Side-chain swaps in a minibinder against LptE

The target was the LPS assembly lipoprotein LptE from Hyphomicrobiales: MSLLVSACGFTPLYAPHGQDIGIVSTLASIAVQAPNDSVNRALRISLEDKLHANGLAAPQYTLVLTSALTKSDVALQQDTEVTRSNLTLRTTFNLQNLETGETEYQAKAFGIVAYNRVTSEFANIIAERDAEARVANQVAQEIHTKLAIYFERLTSQQGAS

The starting design was a minibinder of 71 residues: TIEELLAMLEQMQAMLAQLEETREFLEAYADNPKTREQTEASKEHYADMRDDIKEEYEEFQEELRRMLQQQ

Structure prediction before any mutation:
Amino acid sequence: MSLLVSACGFTPLYAPHGQDIGIVSTLASIAVQAPNDSVNRALRISLEDKLHANGLAAPQYTLVLTSALTKSDVALQQDTEVTRSNLTLRTTFNLQNLETGETEYQAKAFGIVAYNRVTSEFANIIAERDAEARVANQVAQEIHTKLAIYFERLTSQQGAS
Amino acid sequence: TIEELLAMLEQMQAMLAQLEETREFLEAYADNPKTREQTEASKEHYADMRDDIKEEYEEFQEELRRMLQQQ
Repeated sequence: MSLLVSACGFTPLYAPHGQDIGIVSTLASIAVQAPNDSVNRALRISLEDKLHANGLAAPQYTLVLTSALTKSDVALQQDTEVTRSNLTLRTTFNLQNLETGETEYQAKAFGIVAYNRVTSEFANIIAERDAEARVANQVAQEIHTKLAIYFERLTSQQGAS
Repeated sequence: TIEELLAMLEQMQAMLAQLEETREFLEAYADNPKTREQTEASKEHYADMRDDIKEEYEEFQEELRRMLQQQ
């Protein structure tokens, strides 16, 4: 049973009993594991910024990310040298409970961004790096939203009072 | 978190719009025999991506409906 407390004079994130089961503190207890490459590092950083916005808590969960980044060149008009490229990022995430060792929640998240390719190698490196950061942020936002929904539903199912 | 669900639906719509733009680019170059195989593989990739994102969009819409009815 969840009790909603009026925002007038009290913090709206807490039930009025003595235990704090707030979603914010639960998200802060998620440790992110991702492979050590540029897009997965950007994804981990962006997701940690969202999950740990109010601070880090003692780990209770591990979130394991598995990503597939696809770079697709899209040719423009044949009489131009401008090539457009898309990055698509498909990430599967597994939320593992550290106490039980079991995966409690598994889902997918998706992102797609575009960038132009030009003749300069340096400009292409910068454009690709920027696109990786943008697509990683898209996926991180979706993961964060899905985790928030999961824990909201979990709290409701357990009847925390 | 209704606002978060609305923002996510907006993000999904933007991704679907980009996928449609990509489809239009691929159709414009579909008759180039030098790139035909790569173009057809790309079409399948983006069609699969669109289908996945549409499924996600519907799931977020259902969650929004649930929250509006219950909480």

The binder's two helices lay across a site with two parts. The target's strands presented Val74, Phe110, Gly111 and Ile112, bordered by Ser72, Arg84, Asn86, Thr88 and Arg90, while a neighboring target helix offered a largely polar face from Gln138 to Arg153. Every structure and binding outcome described here was predicted by computation, not measured.

The first mutant changed binder glutamate 56 to lysine and glutamate 63 to methionine, and it was strongly disfavored by the calculation. These second-helix glutamates had formed salt bridges with target Lys146 and Arg153, respectively. The mutant could not be placed reliably. Losing both bridges while putting a positive charge near Lys146 was a plausible cause.

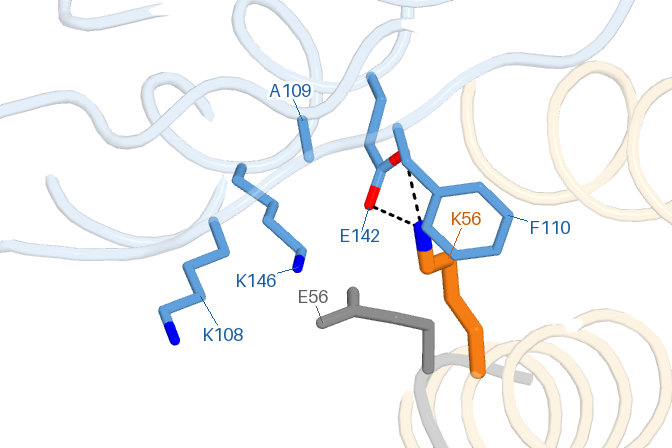
Binder glutamate 56 to lysine, with the old side chain in gray, the new one in orange, and target residues including Phe110, Glu142 and Lys146 in blue. These views use one predicted model apiece and draw its polar contacts as dashes; the text goes by what most predictions agree on, which may be fewer bonds.

Swapping methionine 8 to glutamate, phenylalanine 25 to proline, leucine 26 to lysine and arginine 66 to isoleucine left the next mutant far behind the start in the prediction. No dependable pose emerged. Binder Met8 had rested on target Gln141 and Glu142, and Phe25 on target Val74. Repulsion from Glu142 or a proline disrupting the first helix could each have contributed.

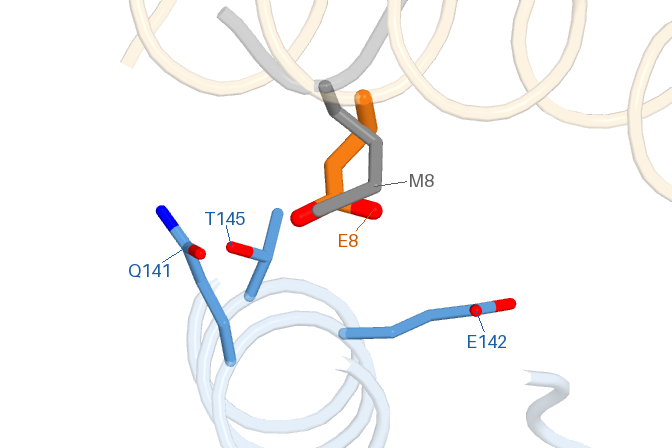
Binder methionine 8 to glutamate, beside target Gln141, Glu142 and Thr145.

With methionine 49 to phenylalanine alone, the modelled interface improved. This second-helix residue kept its contacts with target Thr88, Arg90, Phe110 and Gly111 and now also reached Ile112. Because glycine has no side chain, Gly111 probably left a hollow that a flat ring filled better than methionine did. This mutant became the running best.

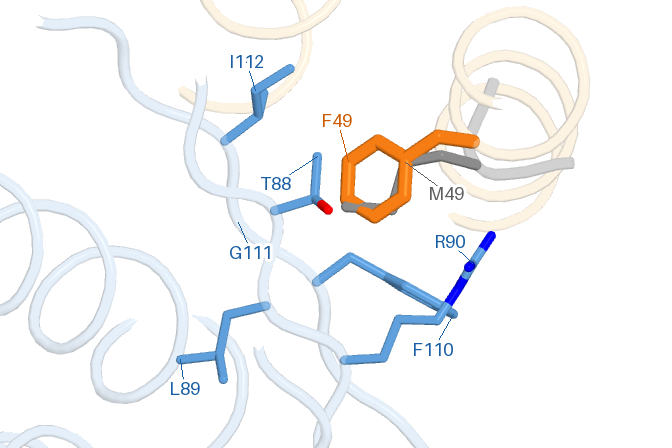
Binder methionine 49 to phenylalanine, with target Thr88, Arg90, Phe110, Gly111 and Ile112.

Methionine 15 to leucine was disfavored by the calculation. From the first helix, Met15 had touched target Phe110, Gly111, Ile112 and Gln138, whereas leucine reached only Phe110. Binder Gln11 also lost its hydrogen bond to the backbone of target Gln138. The shorter, branched side chain apparently could not span this surface, so Met15 stayed.

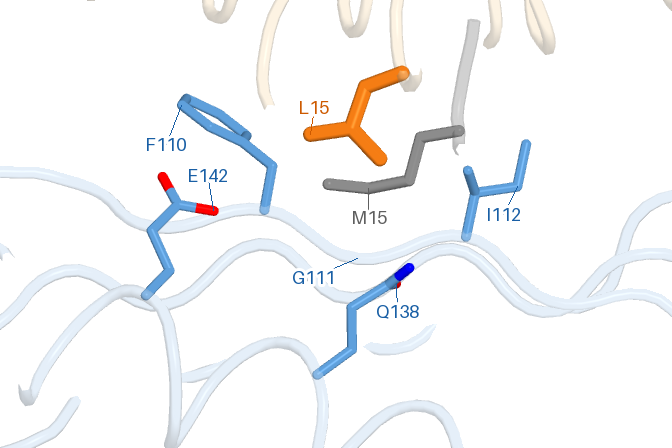
Binder methionine 15 to leucine, with target Phe110, Gly111, Ile112 and Gln138.

Pairing phenylalanine 25 to tyrosine with arginine 66 to glutamine left the prediction about level. Tyr25 settled against target Val74, which phenylalanine had only grazed in the running best, and Gln66 replaced a like-charge approach to target Arg153 with a hydrogen bond. These sensible-looking contacts brought no clear gain, and neither swap was kept.

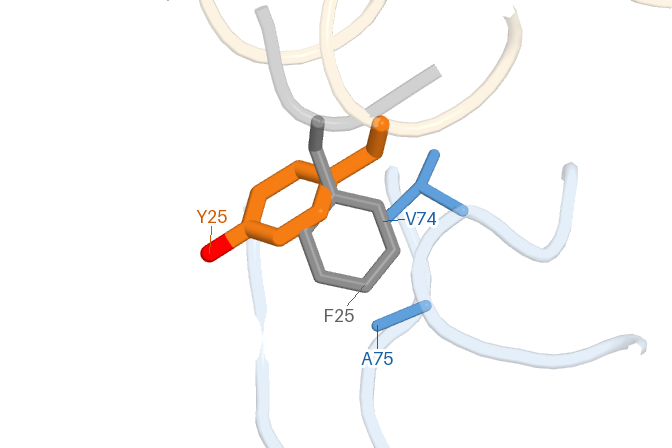
Binder phenylalanine 25 to tyrosine, near target Val74 and Ala75.

When methionine 15 to glutamine was combined with phenylalanine 49 to glutamine, the modelled interface deteriorated sharply. Both original residues had covered target Phe110, Gly111 and Ile112, and without them the binder found no convincing placement. Polar amides were probably poor partners for this nonpolar patch, since burying them costs hydrogen bonds to water.

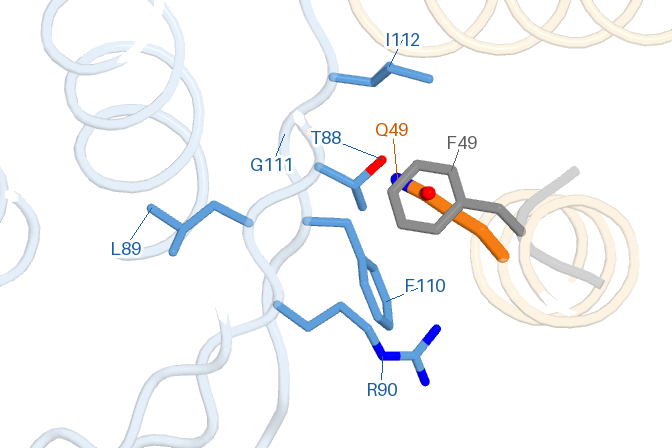
Binder phenylalanine 49 to glutamine, with target Thr88, Arg90, Phe110 and Ile112.

A mutant carrying methionine 8 to glutamine and tyrosine 46 to phenylalanine came out ahead in the prediction. Phe46 gave up the hydroxyl's hydrogen bonds to target Ser72 and Asn86, but still lay against both, along with Val74 and Ile112, and added Thr88. Binder Gln8 stayed on target Glu142 and Thr145 while leaving Gln141. The hydroxyl seemed dispensable, though neither swap could be credited alone. Both entered the running best.

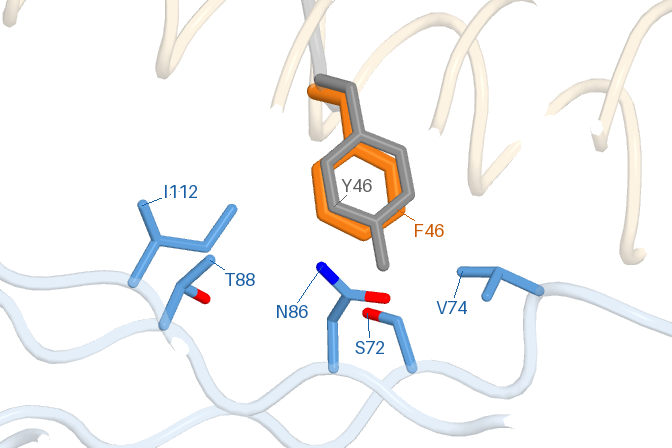
Binder tyrosine 46 to phenylalanine, among target Ser72, Val74, Asn86, Thr88 and Ile112.

Arginine 66 to isoleucine, this time alone, made no appreciable difference to the calculation. It removed a positive charge near target Arg153, but the isoleucine found no lasting contact. Any repulsion at this end of the second helix was probably minor, and Arg66 remained.

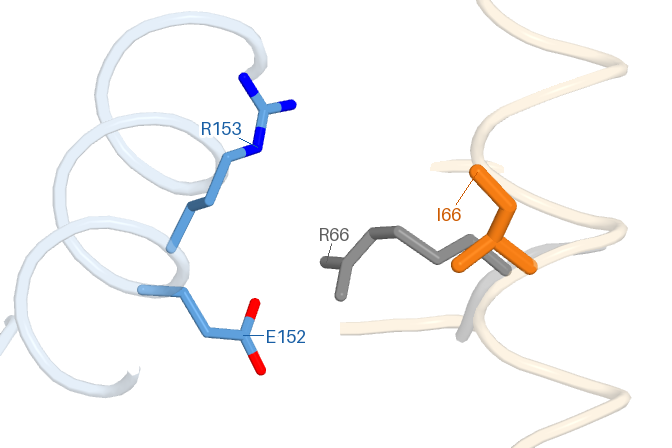
Binder arginine 66 to isoleucine, near target Glu152 and Arg153.

The next mutant combined glutamine 18 to methionine, threonine 22 to asparagine, phenylalanine 25 to leucine and glutamate 56 to asparagine, and it was favored by the calculation. Met18 still touched target Ile112 and Val113, without glutamine's backbone hydrogen bond. Asn22 preserved the bond to target Asn86, and Leu25 lay on target Val74 and Leu76 instead of Ala75 and Arg84.

Asn56 exchanged the salt bridge with target Lys146 for hydrogen bonds to Lys146, Glu142 and the Lys108 backbone, while binder Glu59 took over the bridge. Relief of repulsion from Glu142 may have helped, but it was not isolated. All four swaps were carried forward.

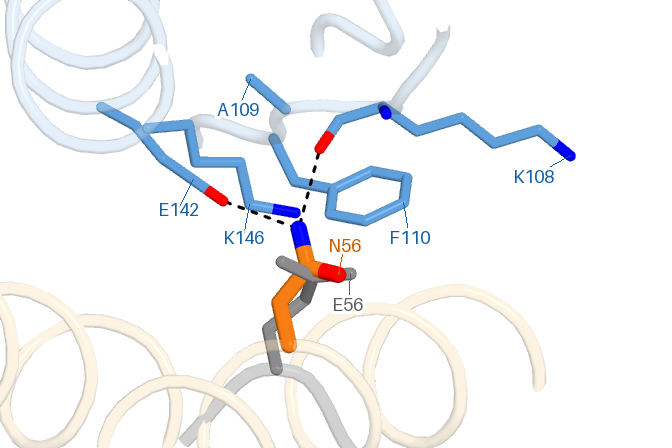
Binder glutamate 56 to asparagine, with target Lys108, Phe110, Glu142 and Lys146.

Methionine 18 to glutamate, aspartate 52 to serine, glutamate 63 to arginine and arginine 66 to tyrosine together came out far behind in the prediction. The binder adopted a different pose, with Glu18 on target Phe110 and the other new residues making only glancing contact. Salt bridges to target Arg90 and Arg153 were gone. Their loss, or a charge introduced beside target Ile112, may have destabilized the earlier arrangement.

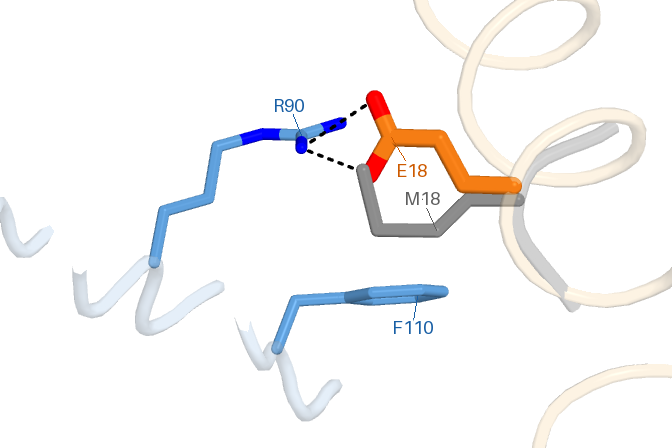
Binder methionine 18 to glutamate, with the old binder laid onto the new pose beside target Arg90 and Phe110.

The modelled interface deteriorated with phenylalanine 46 to glycine. The ring had covered target Ser72, Val74 and Asn86, and glycine maintained no contact at all. Although this position had managed without a hydroxyl, it appeared to need bulk, and glycine may also have loosened the second helix.

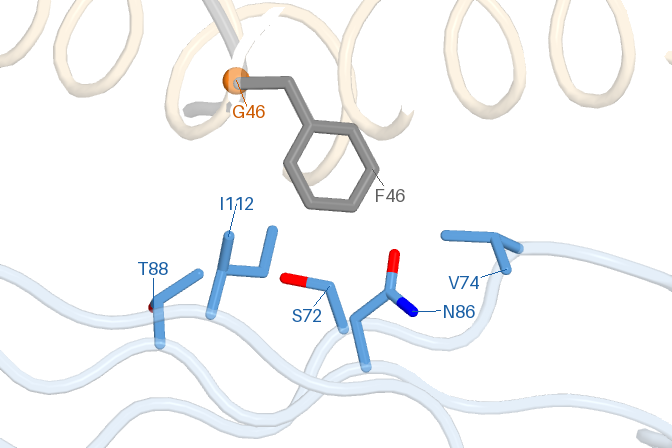
Binder phenylalanine 46 to glycine, with target Ser72, Val74 and Asn86.

Methionine 15 to leucine, now joined by phenylalanine 49 to tryptophan, was heavily disfavored by the calculation. The original pair had shared target Phe110, Gly111 and Ile112, and the mutant's position was too uncertain to read contacts from. Leucine alone had done less harm in an earlier design, which suggested, without proving, that tryptophan was too large here.

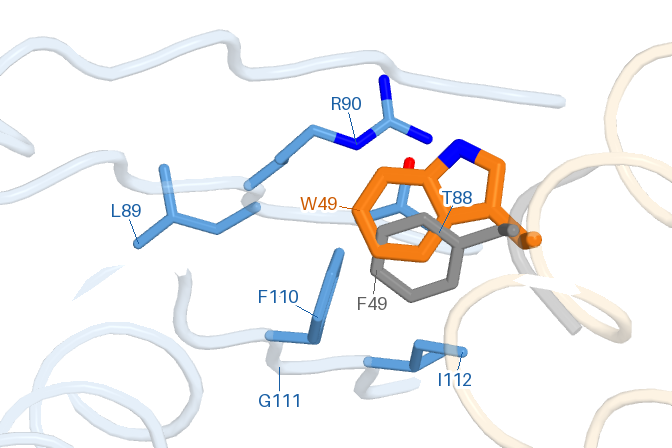
Binder phenylalanine 49 to tryptophan, with target Thr88, Leu89, Arg90, Phe110 and Gly111.

A mutant with histidine 45 to asparagine, asparagine 56 to glutamate, glutamate 63 to aspartate and glutamine 70 to alanine roughly tied the running best in the prediction. Asn45 hydrogen-bonded to target Ser72 as well as Thr88 but left Thr70. Glu56 restored both the bridge to target Lys146 and the like-charge approach to Glu142. Asp63 kept target Ile149 and Arg153, and binder position 70 stayed off the interface. The set was not adopted.

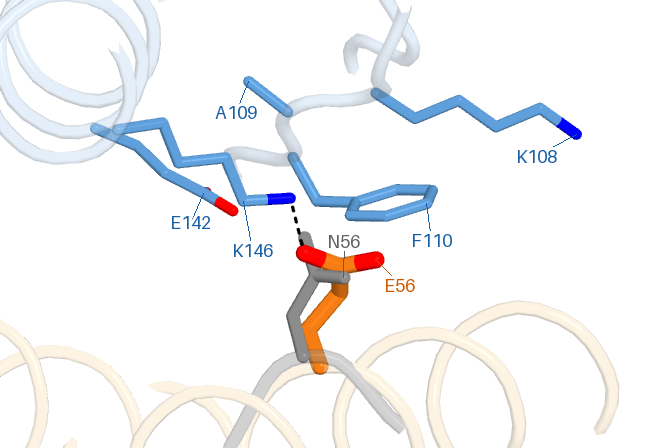
Binder asparagine 56 to glutamate, with target Lys108, Phe110, Glu142 and Lys146.

Serine 42 to aspartate with glutamate 63 to aspartate came out ahead in the prediction. The local contacts did not explain why: binder position 42 only brushed target Ser72 and Asp73 before and after, while Asp63 kept target Ile149 but lost the bridge to Arg153. Elsewhere, Asn32 in the binder's loop gained contact with target Ala75 and a hydrogen bond to the Gln77 backbone. Both swaps joined the running best.

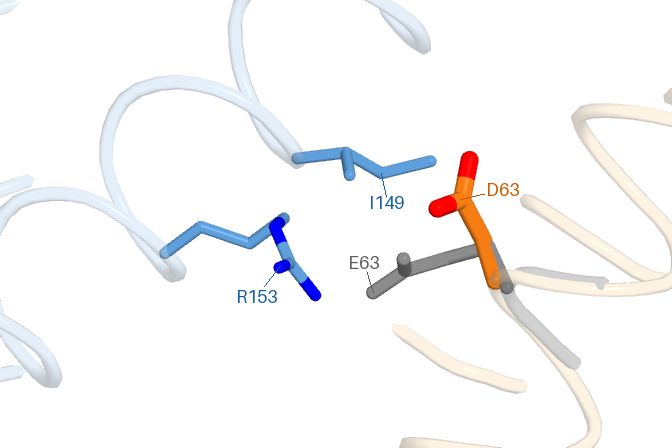
Binder glutamate 63 to aspartate, beside target Ile149 and Arg153.

After glutamine 8 to arginine, asparagine 22 to aspartate, aspartate 31 to arginine and aspartate 63 to glutamate, the modelled interface deteriorated greatly. Asp22 and Glu63 nevertheless gained salt bridges with target Arg84 and Arg153, respectively, while Arg31 in the loop had no stable partner. Arg8 hydrogen-bonded to target Gln141 and Thr145, and binder Glu4 lost its bonds to both and to His144. Arginine may have displaced Glu4, though the four swaps could not be separated.

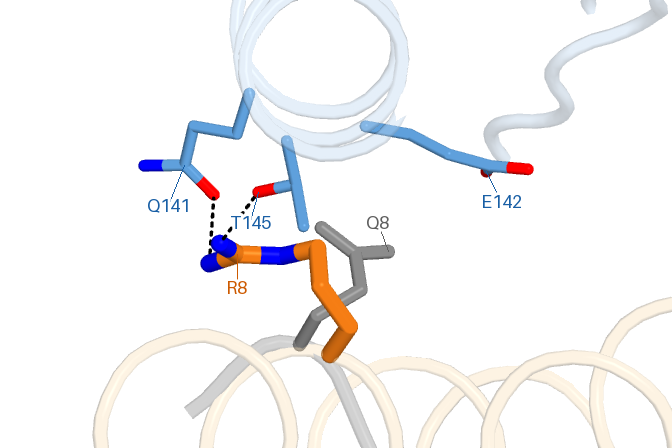
Binder glutamine 8 to arginine, with target Gln141, Glu142 and Thr145.

Leucine 19 to isoleucine fell behind in the prediction. Leu19, in the first helix, had rested on target Ile112, which its isomer scarcely reached, and binder Glu4 again lost hydrogen bonds to target Gln141 and Thr145. Branching closer to the backbone probably spoiled the fit, so leucine stayed.

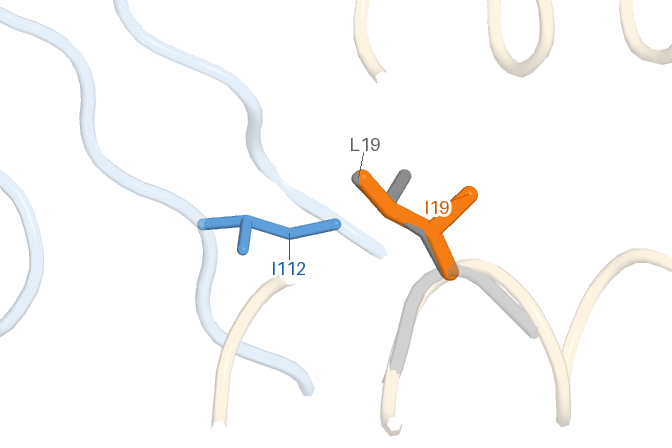
Binder leucine 19 to isoleucine, beside target Ile112.

The best design overall came out far ahead of the start in the prediction, with a confidently modelled interface. Its new residues were Gln8, Met18, Asn22, Leu25, Asp42, Phe46, Phe49, Asn56 and Asp63.

Its sequence was: TIEELLAQLEQMQAMLAMLEENRELLEAYADNPKTREQTEADKEHFADFRDDIKENYEEFQEDLRRMLQQQ

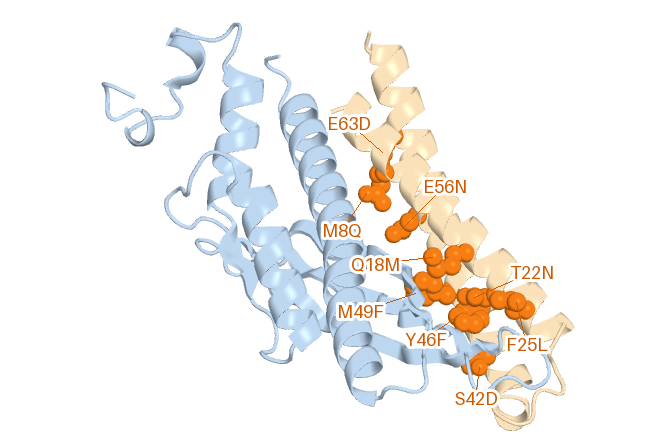
The final complex, with the target in pale blue, the binder in pale orange and side chains that differ from the start as orange spheres.

Against this target, the predictions favored closely fitted nonpolar side chains over the strands. Binder Phe49 and the long, flexible Met15 covered the region around target Gly111, Leu19 met target Ile112, and the ring of Phe46 lay over target Ser72, Val74 and Asn86. Single swaps supported each of these four choices. Binder Met18 and Leu25 extended the nonpolar surface, though they arrived as part of a group.

Around that core, the favored design placed polar partners: binder Glu21, Asp52 and Glu59 opposite target Arg84, Arg90 and Lys146, Asn22 and Asn56 at target Asn86 and Glu142, and Glu4 against the target helix. The calculation disfavored shortening Met15, moving the branch of Leu19 or removing the ring of Phe46, as well as combinations that made the core polar, put tryptophan in it or reversed the binder's acidic charges. Extra salt bridges and hydrogen bonds at the rim did not reliably improve predicted binding, so the predictions favored preserving the fit of the core first.